The target is a phage tail protein from Pseudomonadota.

Target sequence: MTRYHNIDLLLDNGFKQFKNTTVFSSGHVSLISPSVAKNNTGSYWFDVRKVNLNRLGEAPFILVRIVPDLFIFEPLASIDTLLAEEYMDNRPHSGDVWGIKMELDLVSMQAIVFNVKASNYELKLNIQSLVDIQAKLVTLG

Starting binder: NLLGLTREEKEEEDKEFKLFSFLNNLAEDVDFKADEYKEEGMSIKEQAEKLKEFIIKEFKAFLQ

Computed backbone of the complex, before any changes:
Amino acid sequence: MTRYHNIDLLLDNGFKQFKNTTVFSSGHVSLISPSVAKNNTGSYWFDVRKVNLNRLGEAPFILVRIVPDLFIFEPLASIDTLLAEEYMDNRPHSGDVWGIKMELDLVSMQAIVFNVKASNYELKLNIQSLVDIQAKLVTLG
Amino acid sequence: NLLGLTREEKEEEDKEFKLFSFLNNLAEDVDFKADEYKEEGMSIKEQAEKLKEFIIKEFKAFLQ
Repeated sequence: MTRYHNIDLLLDNGFKQFKNTTVFSSGHVSLISPSVAKNNTGSYWFDVRKVNLNRLGEAPFILVRIVPDLFIFEPLASIDTLLAEEYMDNRPHSGDVWGIKMELDLVSMQAIVFNVKASNYELKLNIQSLVDIQAKLVTLG
Repeated sequence: NLLGLTREEKEEEDKEFKLFSFLNNLAEDVDFKADEYKEEGMSIKEQAEKLKEFIIKEFKAFLQ
């Protein structure tokens, strides 16, 4: 299982981490940056914790590092349909989370993204390069 | 678009995801608990003892 995160990238671009959570902010801009795991079948996973959504400002973003140089970066609202309460997994040890799966289409440079509880409903999100992300973070940060 | 997963592949992915999710969430919660204990005025030794108790409790909940 391989894990990737954006802590140093975000800190280097003027974001501050809220305690040790995946919530980051710079001025009025906030985002979540969950860690991603690759499973044995070749898909990628992250979760979104409900408690962390309560720590975000207005119009937040989500930044996901799928592999070291390929990312998803979107307004969080872009994935709202995946975060419906009916797709939430309530866990006694972690509270409420949404499990999000991604499969990469490197021909089209899109990630096919879906909630594990709603696998017949998927979104296609653009895969972005490290250079693209750095440019966007400079603008936001 | 069909993702091409068999039932067995989907079940194995769920297990891997749940362990991954648990470990990530535990790491966040441990750090959050450490801050809470520090704000309550606990010594480093007290913080360590309370964190150990918290971690054990979380693993028990995961494994039940």

Every structure and binding outcome here is predicted by computation, not measured.

Problem: What is the expected outcome of Glu13→Ile, Glu16→Asn, Glu28→Ala and Phe62→Tyr in the starting binder?

Solution: Binding is likely impaired. Three acidic side chains leave helix 1, but neither design docks reliably, so contacts cannot explain the loss. The starting binder remains the parent, the best design so far.

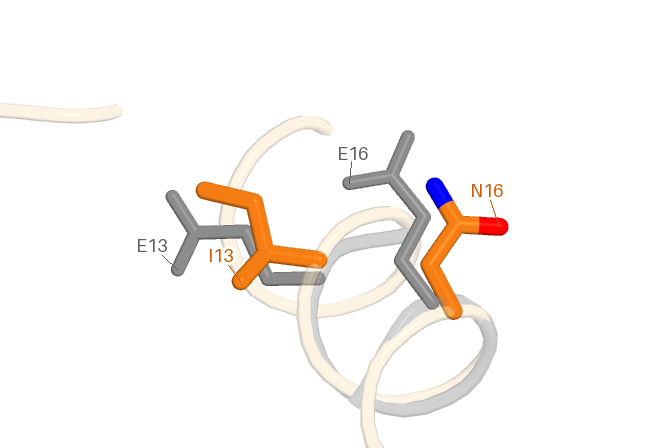
Glu13→Ile and Glu16→Asn superposed, with old side chains gray and new ones orange; target residues, blue in other close-ups, are too distant to appear. Throughout, dashed lines are the polar contacts of just the one model drawn; only those that persist from model to model count as bonds in the text.

Problem: What do Lys18→Arg, Phe20→Met, Glu28→Lys and Glu39→Asp do to binding?

Solution: They are predicted to weaken it, and the parent stays. The charge reversal at position 28 is the sharpest chemical change, but without a dependable binding geometry it cannot be singled out.

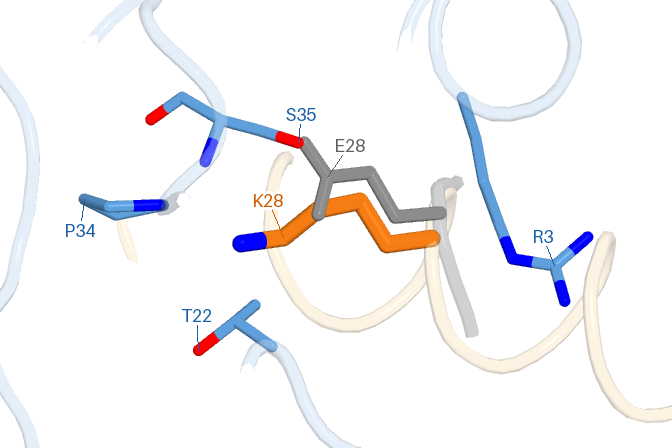
Glu28→Lys superposed, near target Arg3, Thr22, Pro34 and Ser35.

Problem: Do Leu3→Arg, Glu16→Ala, Phe17→Met and Glu28→Asp bring stronger binding than the parent's?

Solution: No, modelled binding weakens, and none is kept. The mutant adds a positive charge to the opening loop and removes an aromatic ring from helix 1, yet its placement remains too uncertain to interpret.

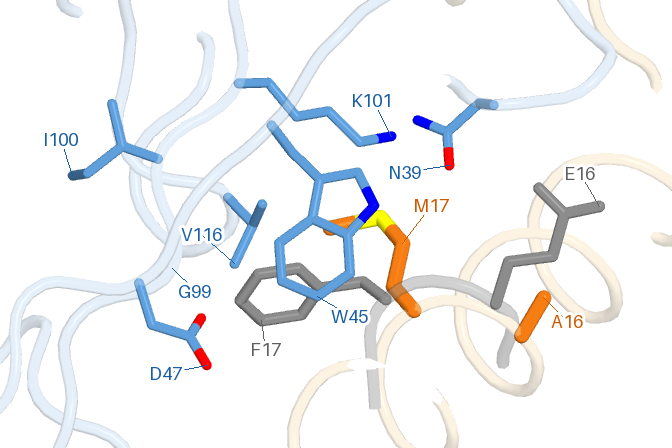
Phe17→Met and Glu16→Ala, near target Asn39, Trp45 and Lys101.

Problem: How should a mutant with Leu3→Val, Phe20→His and Glu58→Gln compare with the parent?

Solution: It is likely comparable, and is set aside. Since neither design settles on the target, the tie says little about what these positions need in a formed interface.

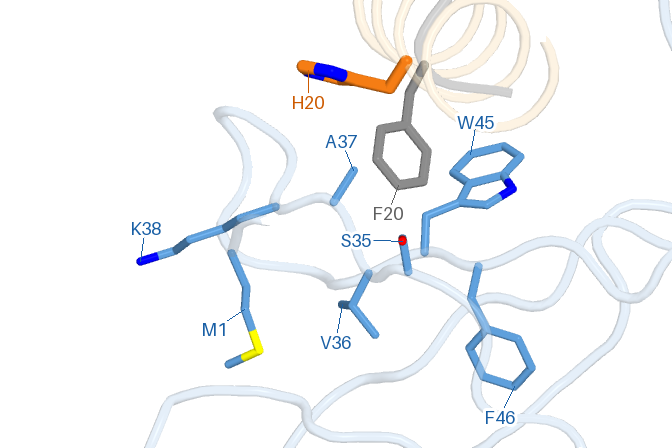
Phe20→His, near target Ser35, Val36, Ala37 and Trp45.

Problem: What effect do Leu2→Met, Phe17→Asn and Asn25→His have?

Solution: They strengthen predicted binding, and a well-defined interface appears. Binder His25 hydrogen-bonds to target Asp47 and Ser94 and rests against Arg49 and Val97. Binder Asn17 hydrogen-bonds to target Asn39 and lies against Trp45, while the new methionine makes no lasting contact. Histidine's ring offers both polar atoms and a flat surface, which plausibly suits this mixed patch, though its contribution is not isolated. All three replacements carry forward.

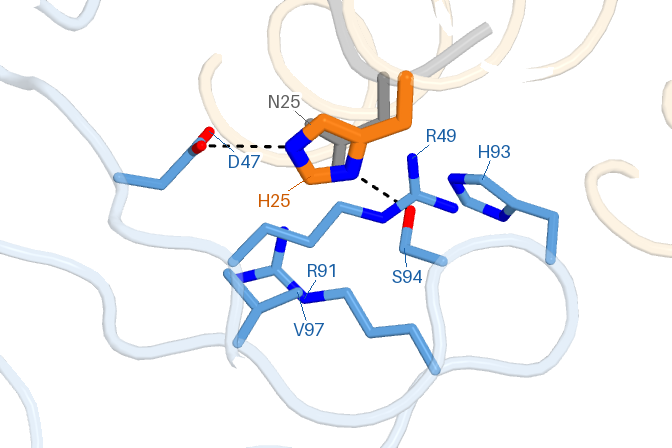
Asn25→His, near target Asp47, Arg49, Ser94 and Val97.

Problem: Do Phe20→Tyr, Leu23→Glu, Glu28→Leu and Phe62→Tyr improve on this parent?

Solution: No, computed binding weakens greatly and the docking becomes uncertain. In the parent, which stays, Phe20 covers target Ser35, Val36 and Ala37, and binder Glu28 forms a salt bridge with target Arg49 and a hydrogen bond with Asn52. Leucine can make neither bond, and tyrosine's hydroxyl may fit poorly at position 20. The parent's Leu23 and Phe62 have no consistent target partner.

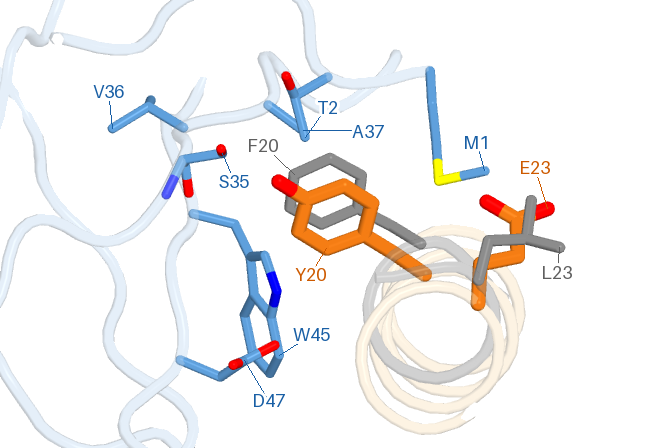
Phe20→Tyr and Leu23→Glu superposed, near target Ser35, Val36, Ala37 and Trp45.

Problem: What outcome is expected from Phe20→Pro, Phe22→Tyr, Asp31→Asn and Phe62→Leu?

Solution: Binding is likely far poorer, with no reliable placement, so the parent stands. Proline removes the aromatic ring at position 20 and probably distorts helix 1, since it lacks a backbone hydrogen-bond donor. The contacts of binder Phe22 with target His93 and binder Asp31 with target Asn20 may also suffer.

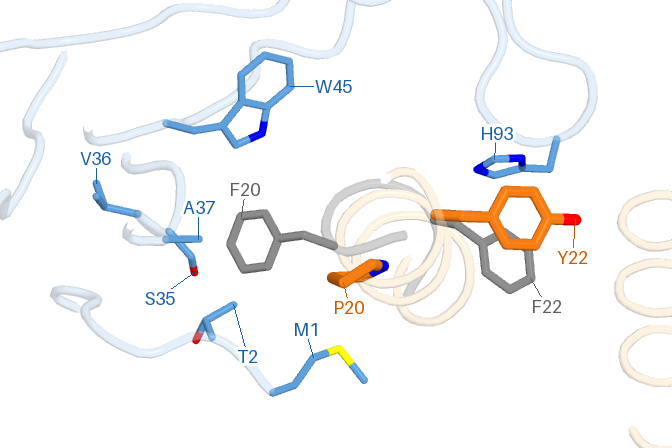
Phe20→Pro and Phe22→Tyr superposed, near target Val36, Ala37, Trp45 and His93.

Problem: What do Phe20→Gln, His25→Asn and Phe32→Asp do to binding?

Solution: They weaken it in the prediction and are dropped. Three rings give way to polar side chains, and the defined arrangement disappears. Besides the contacts at positions 20 and 25, the mutant gives up those of Phe32 with target Phe18, Lys19, Thr21 and Arg55. Lost packing is a plausible shared cause.

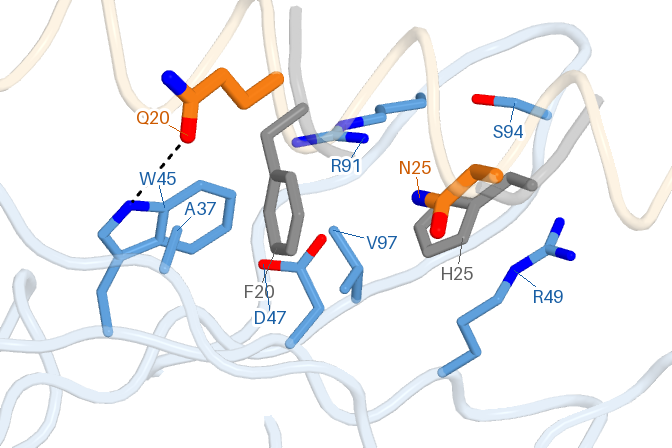
His25→Asn and Phe20→Gln, near target Trp45, Asp47, Arg49 and Ser94.

Problem: Do Leu3→Arg and Ala61→Leu produce tighter binding?

Solution: Yes, stronger binding is predicted, and both are kept. Where Leu3 has no stable partner, binder Arg3 forms a salt bridge with target Glu103. Position 61 merely shifts from grazing target Pro92 to grazing His93. The charge pair may contribute to the gain, though neither replacement is tested alone. Binder Asn17 meanwhile loses its hydrogen bond to target Asn39.

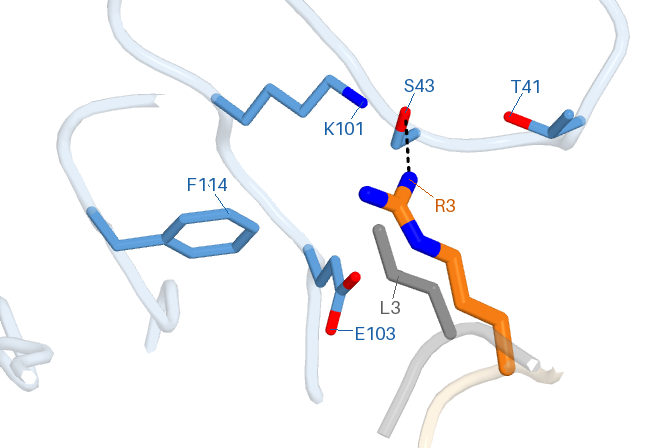
Leu3→Arg, near target Lys101, Glu103 and Phe114.

Problem: How are Met2→Gln, Phe20→Tyr and Glu28→Gly expected to fare against the parent?

Solution: Binding is likely much impaired, and the mutant, no longer clearly docked, is discarded. Glycine erases the bonds to target Arg49 and Asn52 and tends to loosen helices. Tyr20 again arrives together with the loss of Glu28, so their effects cannot be separated.

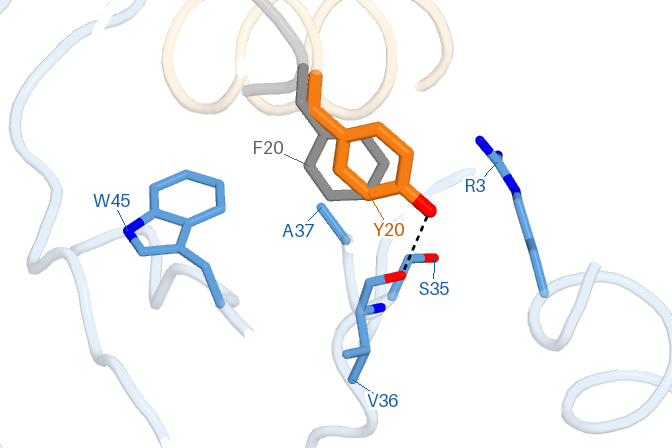
Phe20→Tyr, near target Arg3, Ser35, Val36, Ala37 and Trp45.

Problem: What does Glu58→Gln do on its own?

Solution: It strengthens modelled binding and joins the parent. Glu58, in helix 2, already leans on target His93. Glutamine keeps that contact and adds a hydrogen bond to the histidine's backbone, presumably because an amide can donate one and a carboxylate cannot. Binder Ser21 also trades a hydrogen bond to target Arg91 for one to Trp45. The earlier mutant containing Gln58 shows no gain, perhaps because it lacks a settled interface.

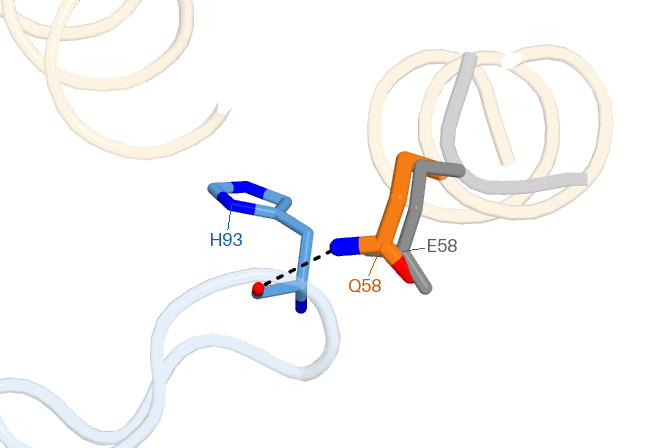
Glu58→Gln beside target His93.

Problem: Do Met2→Val, Lys18→Tyr and Glu39→Lys bring stronger binding?

Solution: Yes, computed binding improves, and all three carry forward. Lys18 only brushes target Asp89 and Arg91, whereas Tyr18 packs against that arginine, which may prefer an aromatic neighbour to a positive one. Val2 gives up methionine's contacts with target Thr41, Ser43 and Glu103, and position 39 stays out of steady contact. Hydrogen bonds also shift along helix 1, so the credit is uncertain.

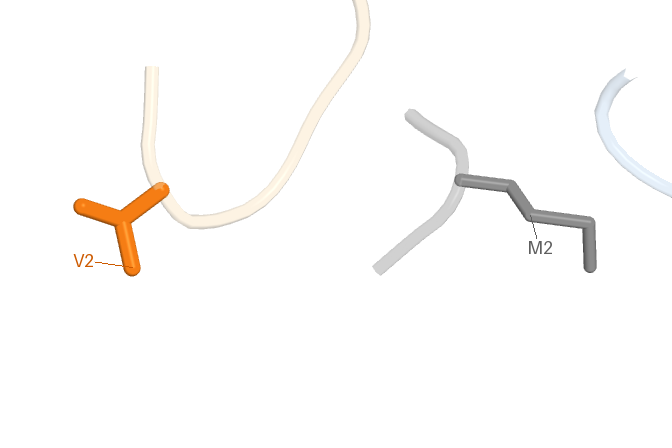
Met2→Val superposed, with no target residue near enough to show.

Problem: What outcome is expected from Glu13→Gln, Ser21→Ala, His25→Glu and Glu28→His?

Solution: Binding is likely severely impaired, the docking becomes unreliable, and none is kept. The mutant forfeits the salt bridges from Glu13 to target Lys101 and from Glu28 to target Arg49, plus Ser21's hydrogen bonds to target Trp45 and Asp47. Binder Glu25 may also repel that aspartate.

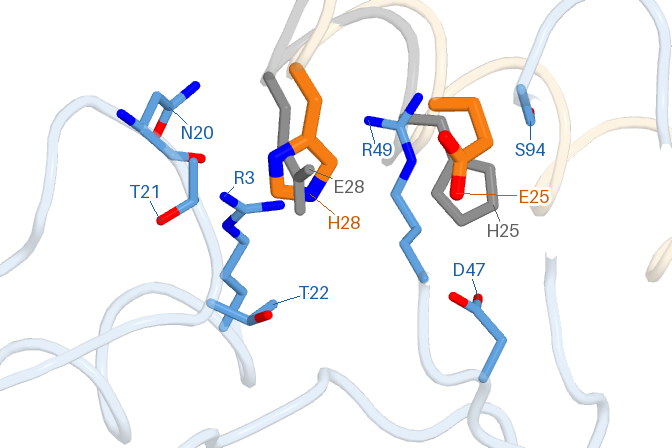
His25→Glu and Glu28→His superposed, near target Thr21, Asp47, Arg49 and Ser94.

Problem: What do Asp31→Ser and Phe32→Leu do to binding?

Solution: Nothing notable; predicted binding holds steady, so the parent is retained. Ser31 still touches target Asn20 but loses aspartate's hydrogen bond there and its salt bridge to Lys19. Of phenylalanine's target partners, Leu32 keeps only Lys19. Either those contacts matter little, or new ones compensate, such as a salt bridge from binder Asp14 to target Lys101.

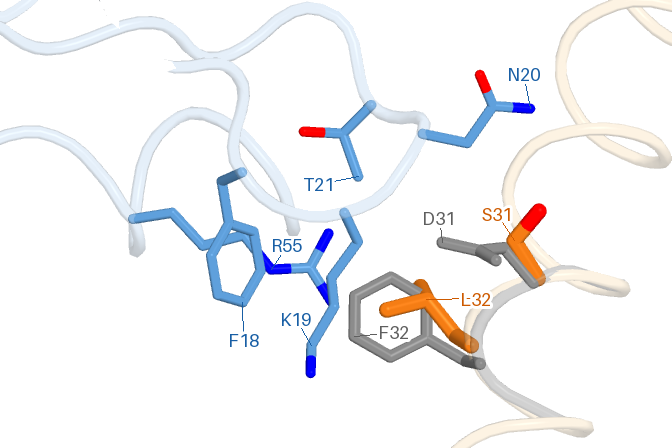
Phe32→Leu and Asp31→Ser, near target Phe18, Lys19, Asn20 and Arg55.

Problem: Do Asn1→Ser, Gly4→Asn, Phe32→Leu and Glu46→Lys improve on the parent?

Solution: Yes, predicted binding strengthens, and all four are kept. Leu32 again touches only target Lys19, while binder Asn4 and Lys46 make no lasting contact. The gain may lie in the opening loop, where Ser1 grazes target Glu103 and binder Val2 gains a backbone hydrogen bond to that glutamate and packing against target Phe114.

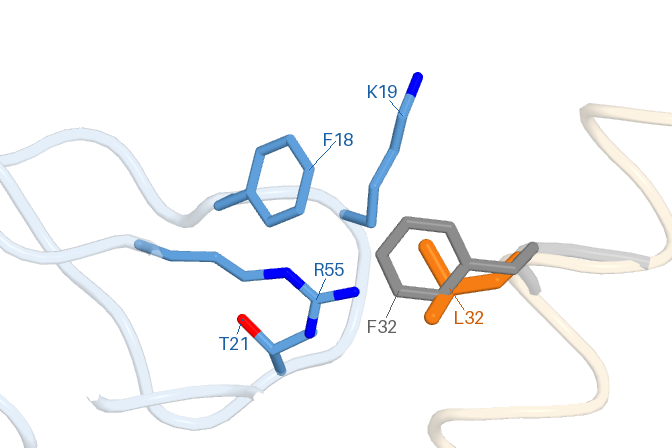
Phe32→Leu, near target Phe18, Lys19, Thr21 and Arg55.

Problem: What should be expected of Tyr18→Glu and Gln58→Glu?

Solution: Binding is likely far weaker, and both are dropped. Despite its opposite charge, Glu18 only skims target Arg91, suggesting that tyrosine's broad surface matters more. Glu58 loses the hydrogen bond to target His93's backbone. Binder Glu13, Asp14 and Ser21 also lose polar contacts.

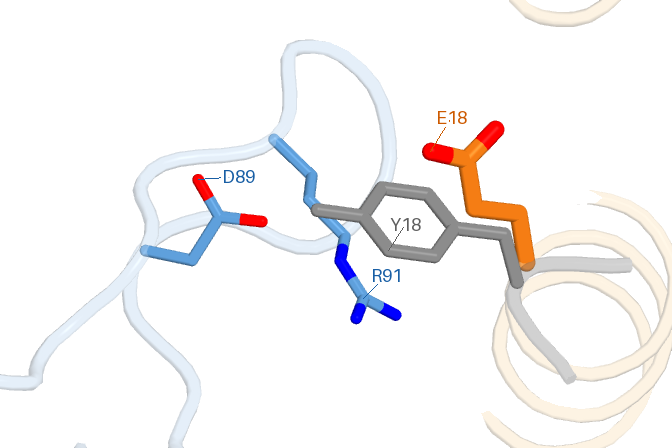
Tyr18→Glu, near target Asp89 and Arg91.

The last parent is the best design overall, predicted to bind far better than the start: SVRNLTREEKEEEDKENYLFSFLNHLAEDVDLKADEYKKEGMSIKKQAEKLKEFIIKQFKLFLQ

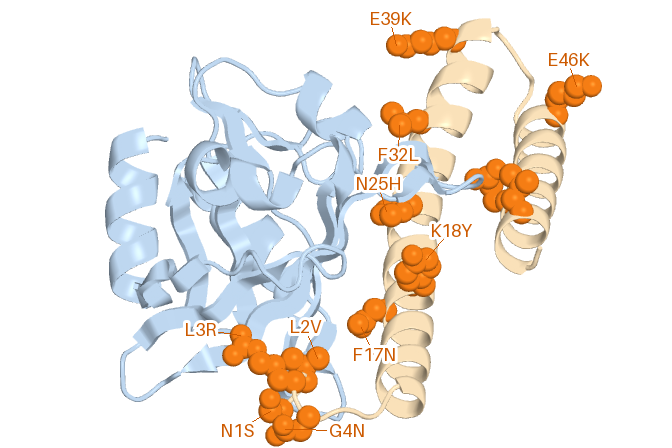
The final complex, with the target pale blue, the binder pale orange and side chains that differ from the start as orange spheres.

The predictions favor an interface carried by binder helix 1: Phe20 over target Ser35 to Ala37, small polar Asn17 and Ser21 at target Trp45, His25 bonded to target Asp47 and Ser94, and aromatic Tyr18 against target Arg91. Acidic side chains flank this centre, with Glu13 and Asp14 meeting target Lys101, and Glu28 and Asp29 meeting target Arg49. A neutral amide at position 58 reaches target His93's backbone. In the loop, Val2 rests on target Phe114, and Arg3 ends up paired with target Glu122. Position 32 tolerates leucine. Although most replacements come in groups, the predictions argue against proline or glycine within helix 1, against giving up Phe20, His25 or Glu28, and against glutamate at positions 18 and 58.